Side-chain replacements in a minibinder against Cu-Zn superoxide dismutase

The target is superoxide dismutase [Cu-Zn] from Cylindrobasidium torrendii FP15055 ss-10.

Target sequence: MMMMSKSSIVFAVGLVASAVSASSMKSRTDTEPRTAIVVLDHISPSSNVSGTVWFSQACADSPVQISGHIEGLAPNSPHGAHVHQLGNLTAGCASSGGHFNPFNQTHGAPSDEVRHVGDMGNLVADEGGVIEFELEDVWMSLYESDTSILGRTLVLHGGQDDLGKGGNQTSLENGNSGDRIACGIVGFA

Starting binder: MDENFDEEDEREMEAIQVALLRLIRAMLRAGLSQTPEGFEAILLLMRLYLRYKRARDAYRRRQ

Backbone model:
């Protein structure tokens, strides 16, 4: 049996991706970089959390780069973070709904193939109670698509996300991440 | 992980990862996720992408 060379595989996959892109019906400005910002401006009364999270995407075919600075957390504490479906904050973070899950998958880690689009895993505070982080996400989008996060809510939780591995139904729904301690709308920067 | 995995292999796996991600994103933009068959194909490609990522991460840890 003859095996394709690695260079032939890369060429073949690249050719298919180009053909799919060329057959798209959408007229686009999708080569222009986009950025979005979340200001954590809805905060649980028992919390002193504050911070900002940035999303950037070089073009529609690129992964989303996520970074942020969040303060006011317990030292060395892990916190589940997720984009939730709705931008409805009329009842604080509670009205934002569940994790953004356009494909009806169970909750997982960002590195899992089965996960919510909104899943971001755990953000970990340092000894000073500060989260500084960078992530790359392959599902989220700042362009028009089923996976667009614009106008939805980023929620930071009080507890650790079990990444879908907690062994109960709630683990598969939200990772047992606890209370919603801070949130904000994902808007164009 | 193959002990004969070298720097050229790592660069080729990186190129494969990039091509896979571009294909996945293009399929999402084309709306292929709106059918069960299209989403299943996207998920299969994502599984392959993650496999290459894990292999590259393992190589880099050895360096």
């Amino acid at each position: 049996m003859m095996m394709m060379s690695k260079s032939s595989i890369v060429f073949a996959v690249g050719l298919v991706a180009s053909a799919v892109s060329a057959s798209s019906m959408k007229s686009r400005t999708d080569t222009e970089p986009r950025t979005a910002i979340v200001v954590l401006d809805h905060i649980s009364p028992s919390s002193n959390v504050s911070g900002t999270v940035w999303f950037s995407q070089a073009c529609a075919d690129s992964p989303v780069q996520i970074s942020g600075h969040i303060e006011g957390l317990a030292p060395n504490s892990p916190h589940g973070a997720h984009v939730h479906q709705l931008g409805n904050l009329t009842a604080g973070c509670a009205s934002s709904g569940g994790h953004f899950n356009p494909f009806n998958q169970t909750h997982g880690a960002p590195s899992d193939e089965v996960r919510h689009v909104g899943d971001m895993g755990n953000l970990v505070a340092d000894e000073g109670g500060v989260i500084e982080f960078e992530l790359e996400d392959v599902w989220m989008s700042l362009y028009e698509s089923d996976t667009s996060i614009l106008g939805r809510t980023l929620v930071l939780h009080g507890g650790q996300d079990d990444l879908g591995k907690g062994g109960n139904q709630t683990s598969l729904e939200n990772g047992n991440s606890g209370d919603r301690i801070a949130c904000g709308i994902v808007g164009f920067a | 992980m193959d002990e004969n995995f070298d720097e050229e292999d790592e660069r080729e796996m990186e190129a494969i990862q990039v091509a896979l991600l571009r294909l996945i994103r293009a399929m999402l933009r084309a709306g292929l996720s709106q059918t069960p068959e299209g989403f299943e194909a996207i998920l299969l490609l994502m599984r392959l992408y993650l496999r290459y990522k894990r292999a590259r991460d393992a190589y880099r840890r050895r360096q």

Every structure and binding outcome here is a computed prediction, not a measurement.

Mutant 1. R25I, in binder helix 1, ranks far lower than the starting design, the first baseline. R25 lies against target D61 and hydrogen-bonds to the target backbone at V138, W139 and M140. Isoleucine's side chain cannot donate those bonds, which probably explains why the model finds no reliable placement for the mutant.

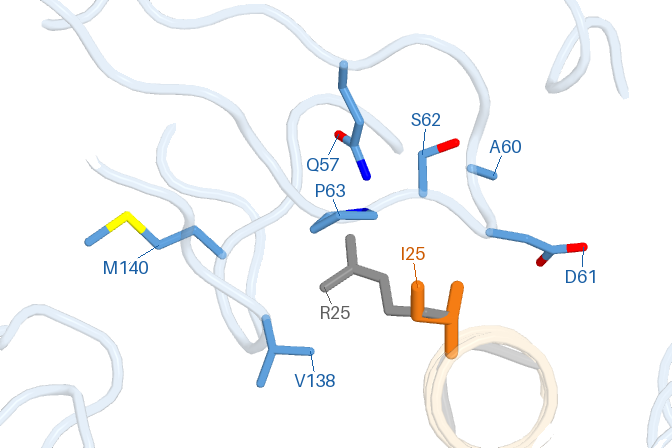
R25I overlaid on the earlier design's pose near target D61, V138 and M140, with the old side chain gray, the new one orange and target residues blue. These views use one predicted model apiece and draw its polar contacts as dashes; the text counts only contacts that most of the models share.

Mutant 2. L21Y, in helix 1, comes out far ahead in the prediction and becomes the baseline. Leucine touches target P63 and V138. Tyrosine keeps both, extends to D61 and S62, and hydrogen-bonds to the V138 backbone. A broad ring with a hydroxyl seems to suit this partly polar patch. Binder K53 also gains a salt bridge to target E136.

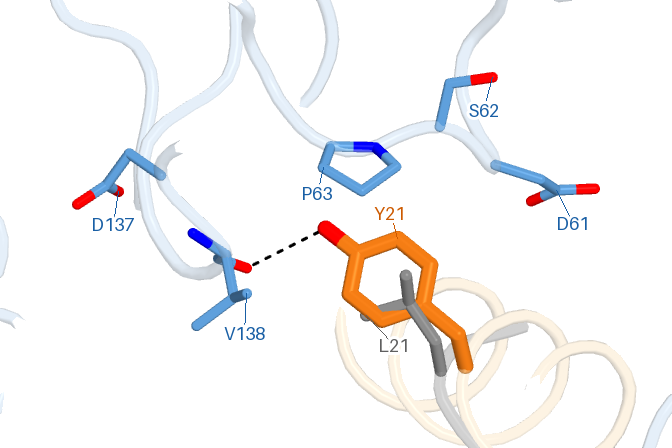
L21Y beside target D61, S62, P63 and V138.

Mutant 3. With Q17M in helix 1 and E40A in helix 2, the binder scores above the baseline, and both replacements are kept. Neither position contacts the target consistently, before or after, so contacts do not explain the gain.

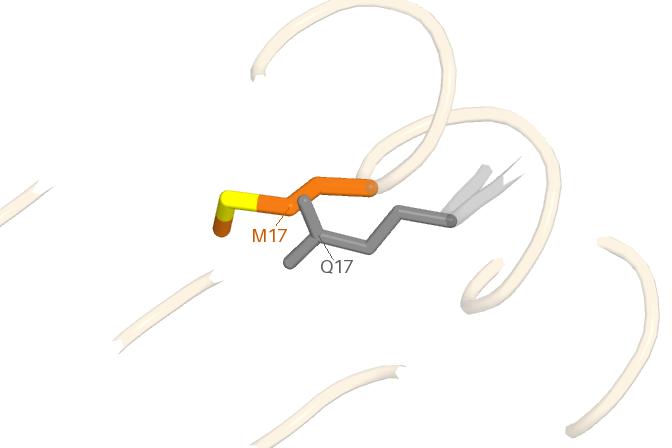
Q17M, with no target residue close enough to draw.

Mutant 4. A55P, in helix 2, ranks lower and is dropped. Neither side chain holds a contact with the target. Proline lacks the backbone NH that a helix uses, so the cost may lie in the binder's own fold.

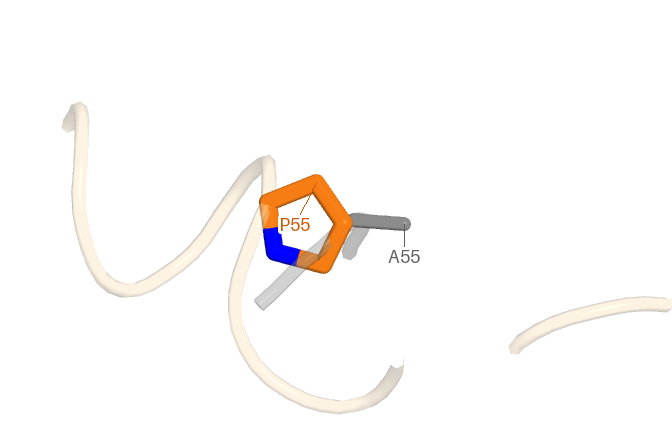
A55P, with no target residue within drawing range.

Mutant 5. The helix 1 pair A26R and L28H is less likely to bind, by the model, and is discarded. Position 26 trades nonpolar contact with target V20 for a hydrogen bond to S21 and a salt bridge to D61. H28 retains leucine's contact with target W139, adds F103 and hydrogen-bonds to D146. The new bonds may not repay the cost of stripping water from polar side chains, though either replacement could be responsible.

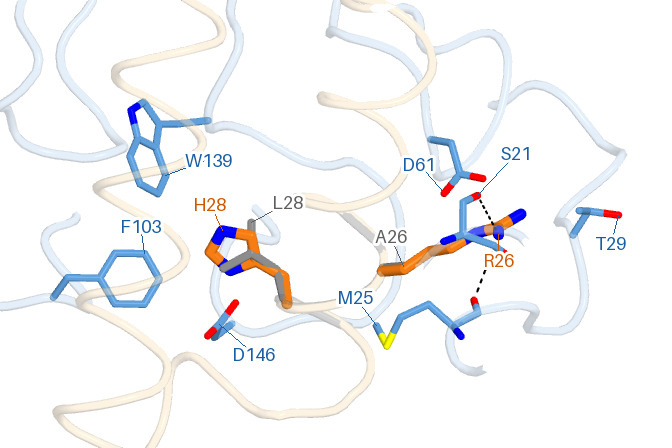
A26R and L28H with target S21, D61, F103, W139 and D146.

Mutant 6. E10Y, in helix 1, scores level with the baseline and is not adopted. Neither glutamate nor tyrosine engages the target steadily, consistent with a tolerant position outside the interface.

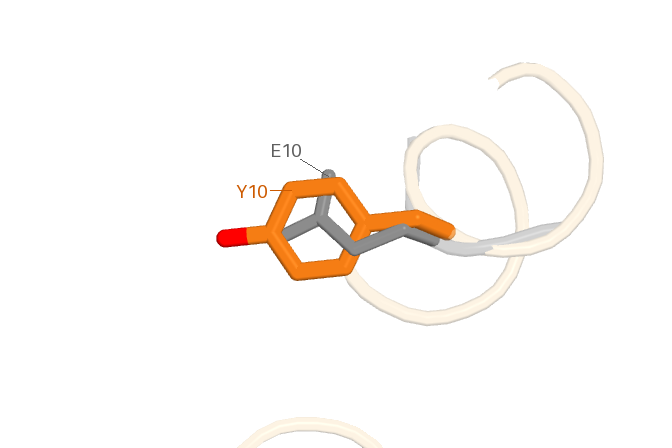
E10Y, with no target residue near enough to show.

Mutant 7. Q34N, in the loop between the helices, leaves the ranking about the same, so Q34 stays. Both amides only graze target D146, and shortening the side chain seems to matter little.

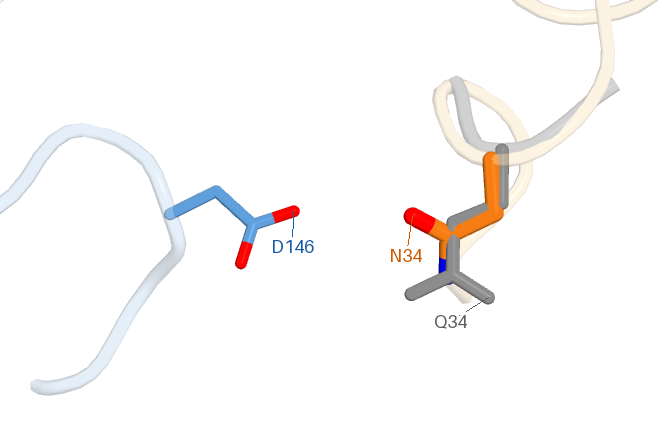
Q34N next to target D146.

Mutant 8. Y21L with L23A, both in helix 1, comes out behind in the prediction and is set aside. Restoring leucine at 21 gives up target D61, S62 and the hydrogen bond to the V138 backbone. Position 23 merely shifts from brushing target V20 to brushing V13 and A17. Given mutant 2, losing the tyrosine is the likelier cause.

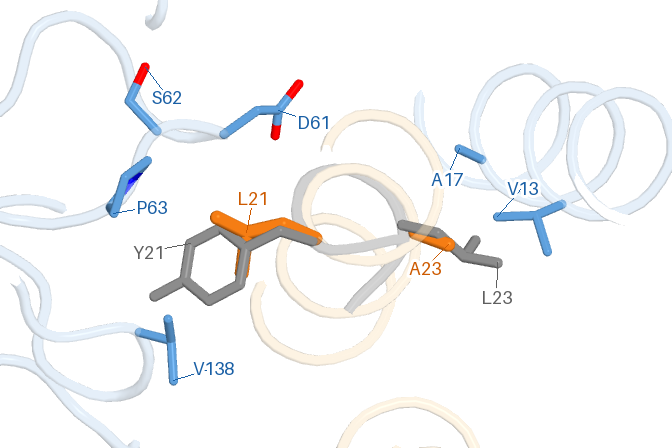
Y21L and L23A with target V13, A17, D61, S62, P63 and V138.

Mutant 9. F5I, in the N-terminal loop, and F39M, in helix 2, together rank alongside the baseline, which stands. Position 5 has no lasting target contact in either form. M39 keeps phenylalanine's contact with target F103 but loses Q105, while binder L43 picks up target W139. An aromatic ring at 39 appears dispensable.

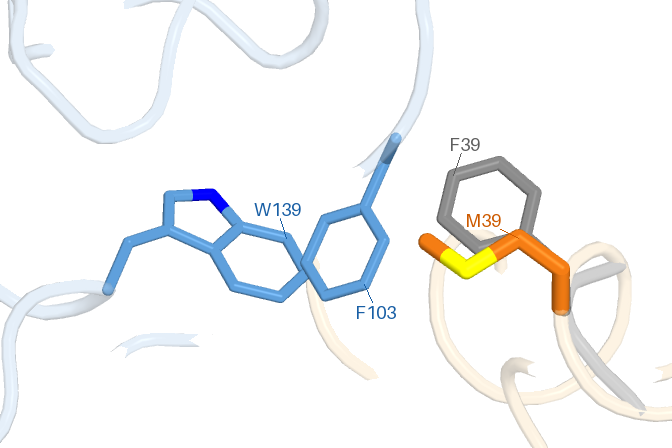
F39M beside target F103 and W139.

Mutant 10. R25F in helix 1 with K53Y in helix 2 scores far below the baseline and is rejected. The pair removes R25's hydrogen bonds to the target backbone at W139 and M140, along with K53's salt bridge to target E136. No dependable pose emerges. The echo of mutant 1 points to the lost arginine, although K53Y may contribute.

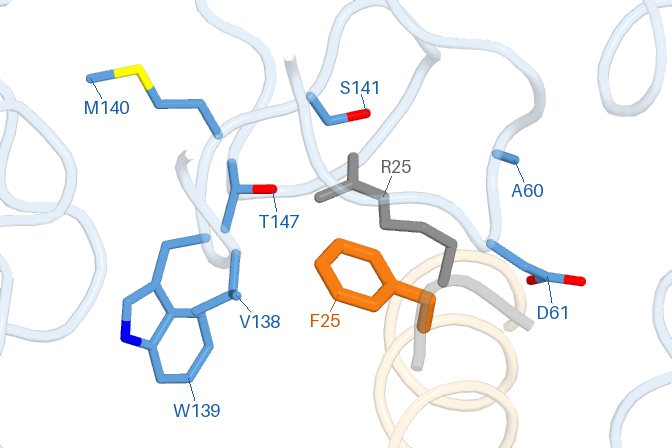
R25F near target D61, V138, W139 and M140.

Mutant 11. Combining L28F in helix 1 with M46Y in helix 2 makes the binder far less likely to bind, by the model, and neither is kept. F28 spreads from target W139 onto F103 and T147. Y46 retains W139 but leaves V138, reaching E113 and hydrogen-bonding to R115 and the P110 backbone. Meanwhile binder Y21 loses target D61, S62 and its bond to V138. The bulkier pair may push the binder out of its favorable seat.

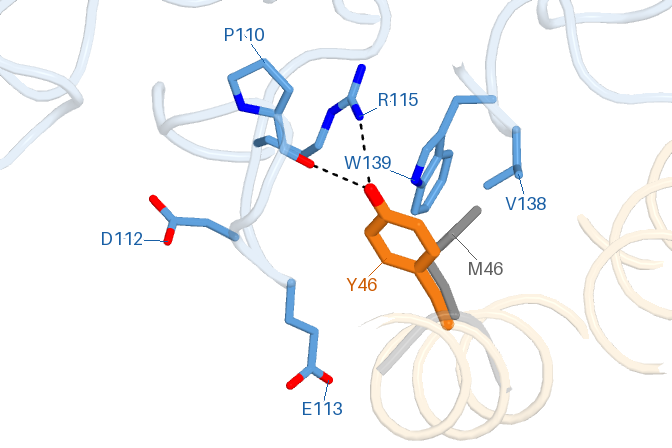
M46Y among target P110, E113, R115, V138 and W139.

Mutant 12. F39N and R47H, both in helix 2, come out ahead in the prediction and form the new baseline. N39 stays against target F103 and releases Q105. H47 still rests on target E113, with a hydrogen bond in place of the salt bridge. Binder L28 and S33 gain backbone hydrogen bonds with target D146. The smaller side chains may let the binder's loop settle closer, but their shares cannot be separated.

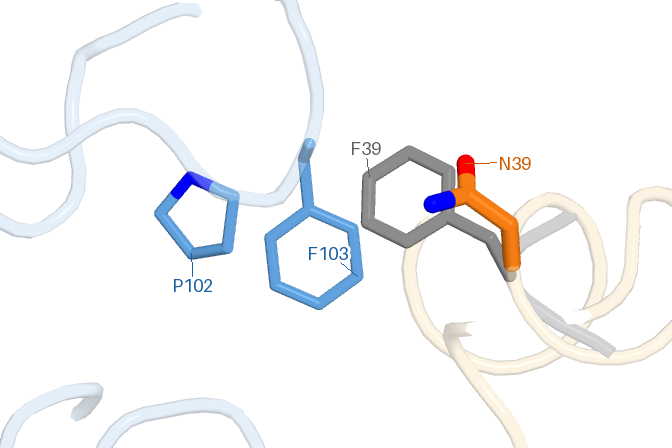
F39N beside target P102 and F103.

Mutant 13. E10Y in helix 1 plus N39M in helix 2 ties with the baseline and is not carried forward. Position 10 again makes no regular contact, and M39 adds target W139 to F103. Binder R25 exchanges target D61 and its backbone bonds to S62 and M140 for a salt bridge to E144 and a hydrogen bond to T147. Since E10Y alone made little difference, asparagine at 39 seems unnecessary.

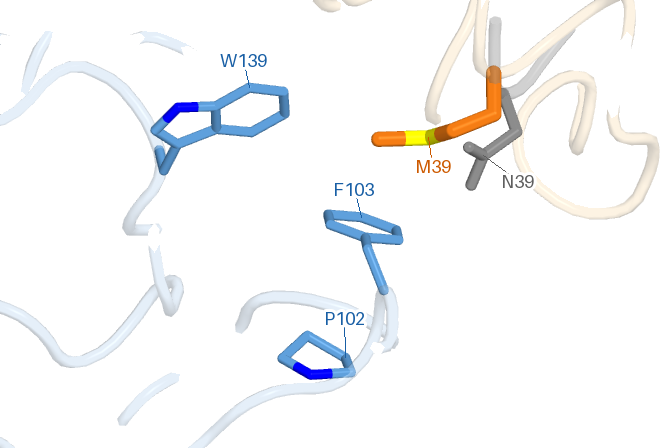
N39M with target P102, F103 and W139.

Mutant 14. L23A, in helix 1, ranks about even, and leucine is retained. In this baseline L23 covers target V13, V16 and A17, whereas alanine reaches only A17. Binder I16, L20 and M27 gain contacts with target V10, V13 and V20 respectively, perhaps compensating. This supports attributing mutant 8's decline to Y21L.

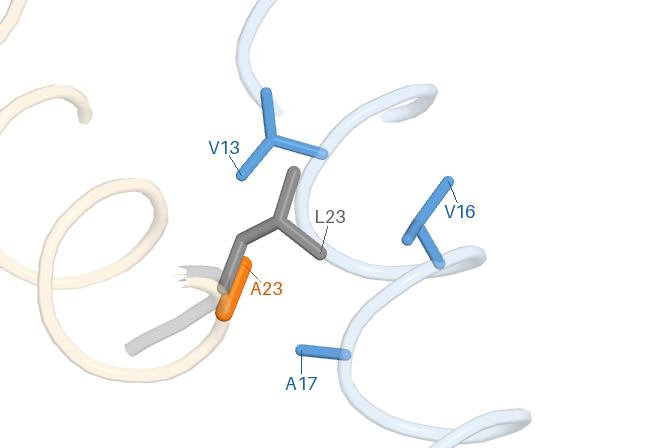
L23A facing target V13, V16 and A17.

Mutant 15. Y49L with R54M, both in helix 2, falls far behind in the prediction and is dropped. L49 sits against target V138, which tyrosine only skims. M54 loses arginine's salt bridge to target E113 and just brushes S111. Binder Y21 also shifts its backbone hydrogen bond from target V138 to S62, and L28 loses W139. Removing a positive charge beside E113 is a plausible cause, but neither replacement is tested alone.

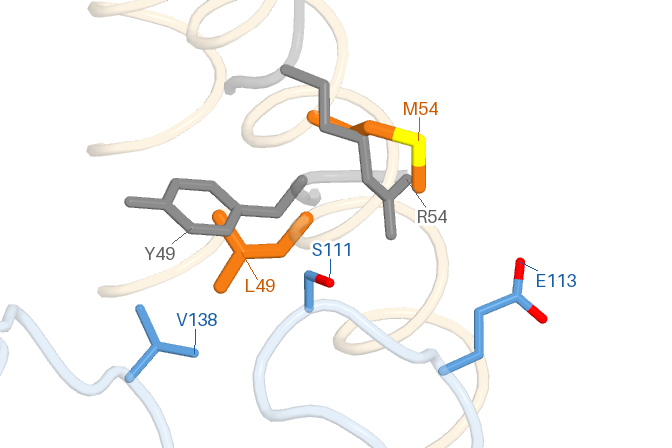
R54M and Y49L with target S111, E113 and V138.

Mutant 16. L28F in helix 1 and H47Y in helix 2 score far below the baseline, which is unchanged. Beforehand, L28 nestles against target F103, W139 and T147 with its backbone bonded to D146, and H47 hydrogen-bonds to target E113. The mutant cannot be placed with confidence. L28F is shared with mutant 11, suggesting crowding at 28, though each case includes a second bulky replacement.

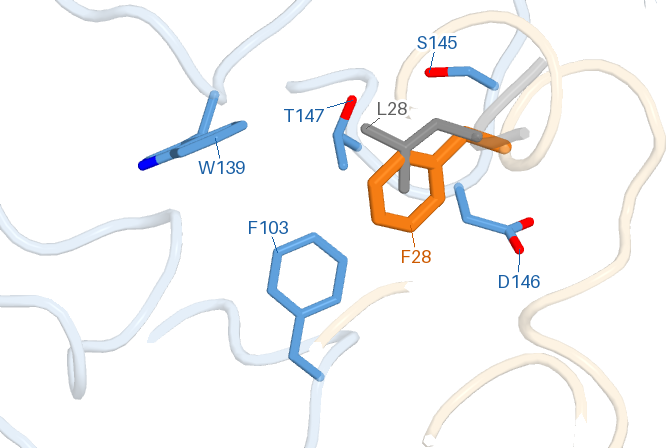
L28F among target F103, W139, D146 and T147.

Mutant 17. With L44A and H47R in helix 2, the binder is about as likely to bind, by the model, and the baseline holds. Position 44 has no stable target contact either way. R47 restores the salt bridge to target E113 in place of histidine's hydrogen bond, so either polar partner appears acceptable.

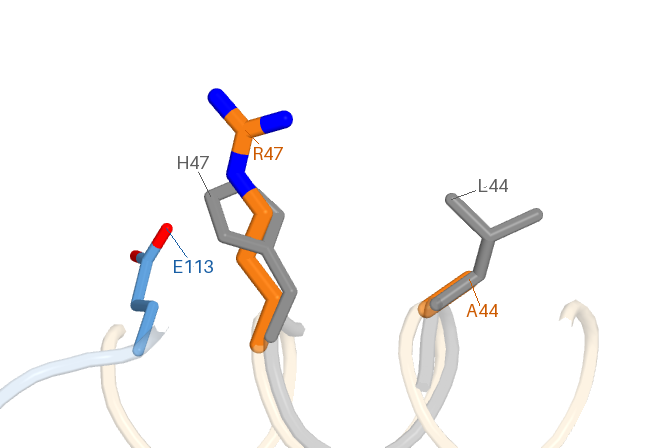
H47R and L44A, with target E113.

Mutant 18. S33R, in the connecting loop, ranks lower and is not kept. Serine touches target F103 and bonds to D146 through both side chain and backbone. Arginine still touches both, forms a salt bridge to D146 and bonds to the P102 backbone, but its own backbone bond to D146 disappears. Binder L28 loses target F103 and W139, and R25 loses its bond to V138. The long side chain probably disturbs a close fit.

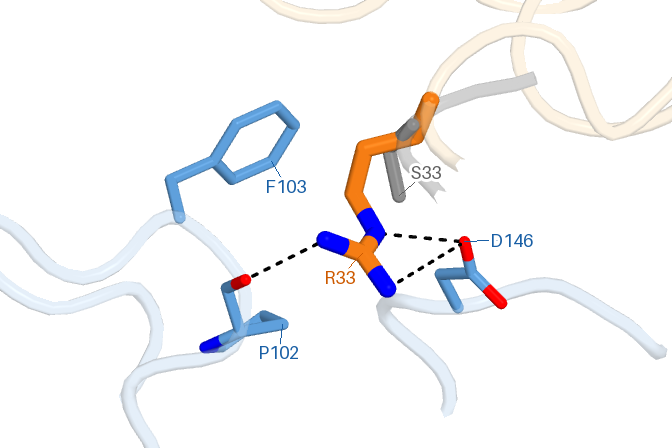
S33R beside target P102, F103 and D146.

The best design overall is mutant 12, carrying Q17M, L21Y, F39N, E40A and R47H. It ranks far higher than the start, with a confidently predicted interface.

Final binder: MDENFDEEDEREMEAIMVALYRLIRAMLRAGLSQTPEGNAAILLLMHLYLRYKRARDAYRRRQ

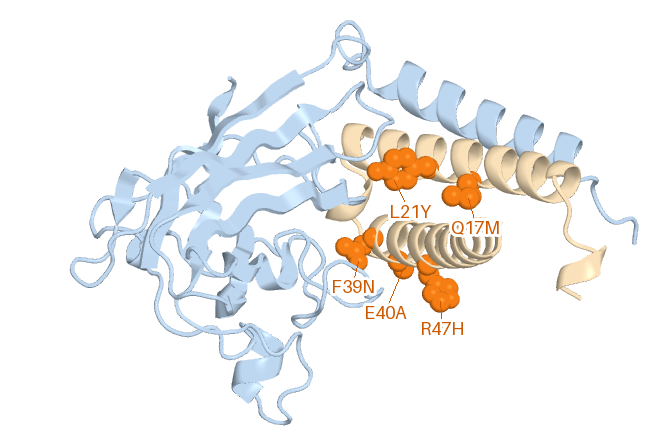
The whole final complex, with the target pale blue, the binder pale orange and side chains that differ from the start as orange spheres.

The predictions most clearly favor two helix 1 residues that bond to the target backbone: tyrosine at 21, spanning target D61 to P63 and bonding to V138, and arginine at 25, reaching V138 to M140. Around target F103 and W139, they favor the nonpolar lining of binder L28, I42, L43 and M46, with small, polar S33 meeting target D146. Target E113 is paired with binder R54 and either histidine or arginine at 47. Nonpolar binder residues 19, 23 and 26 cover the target helix from V10 to V20, although 23 tolerates alanine. Binder positions 10 and 39 also accept varied side chains.

The predictions argue against a nonpolar residue at 25, arginine at 33 and proline at 55. On evidence from paired replacements only, they also disfavor extra bulk at 28 and 46 and loss of the charge at 54. A new salt bridge or wider contact is no guarantee of a better prediction, especially when it displaces existing backbone hydrogen bonds.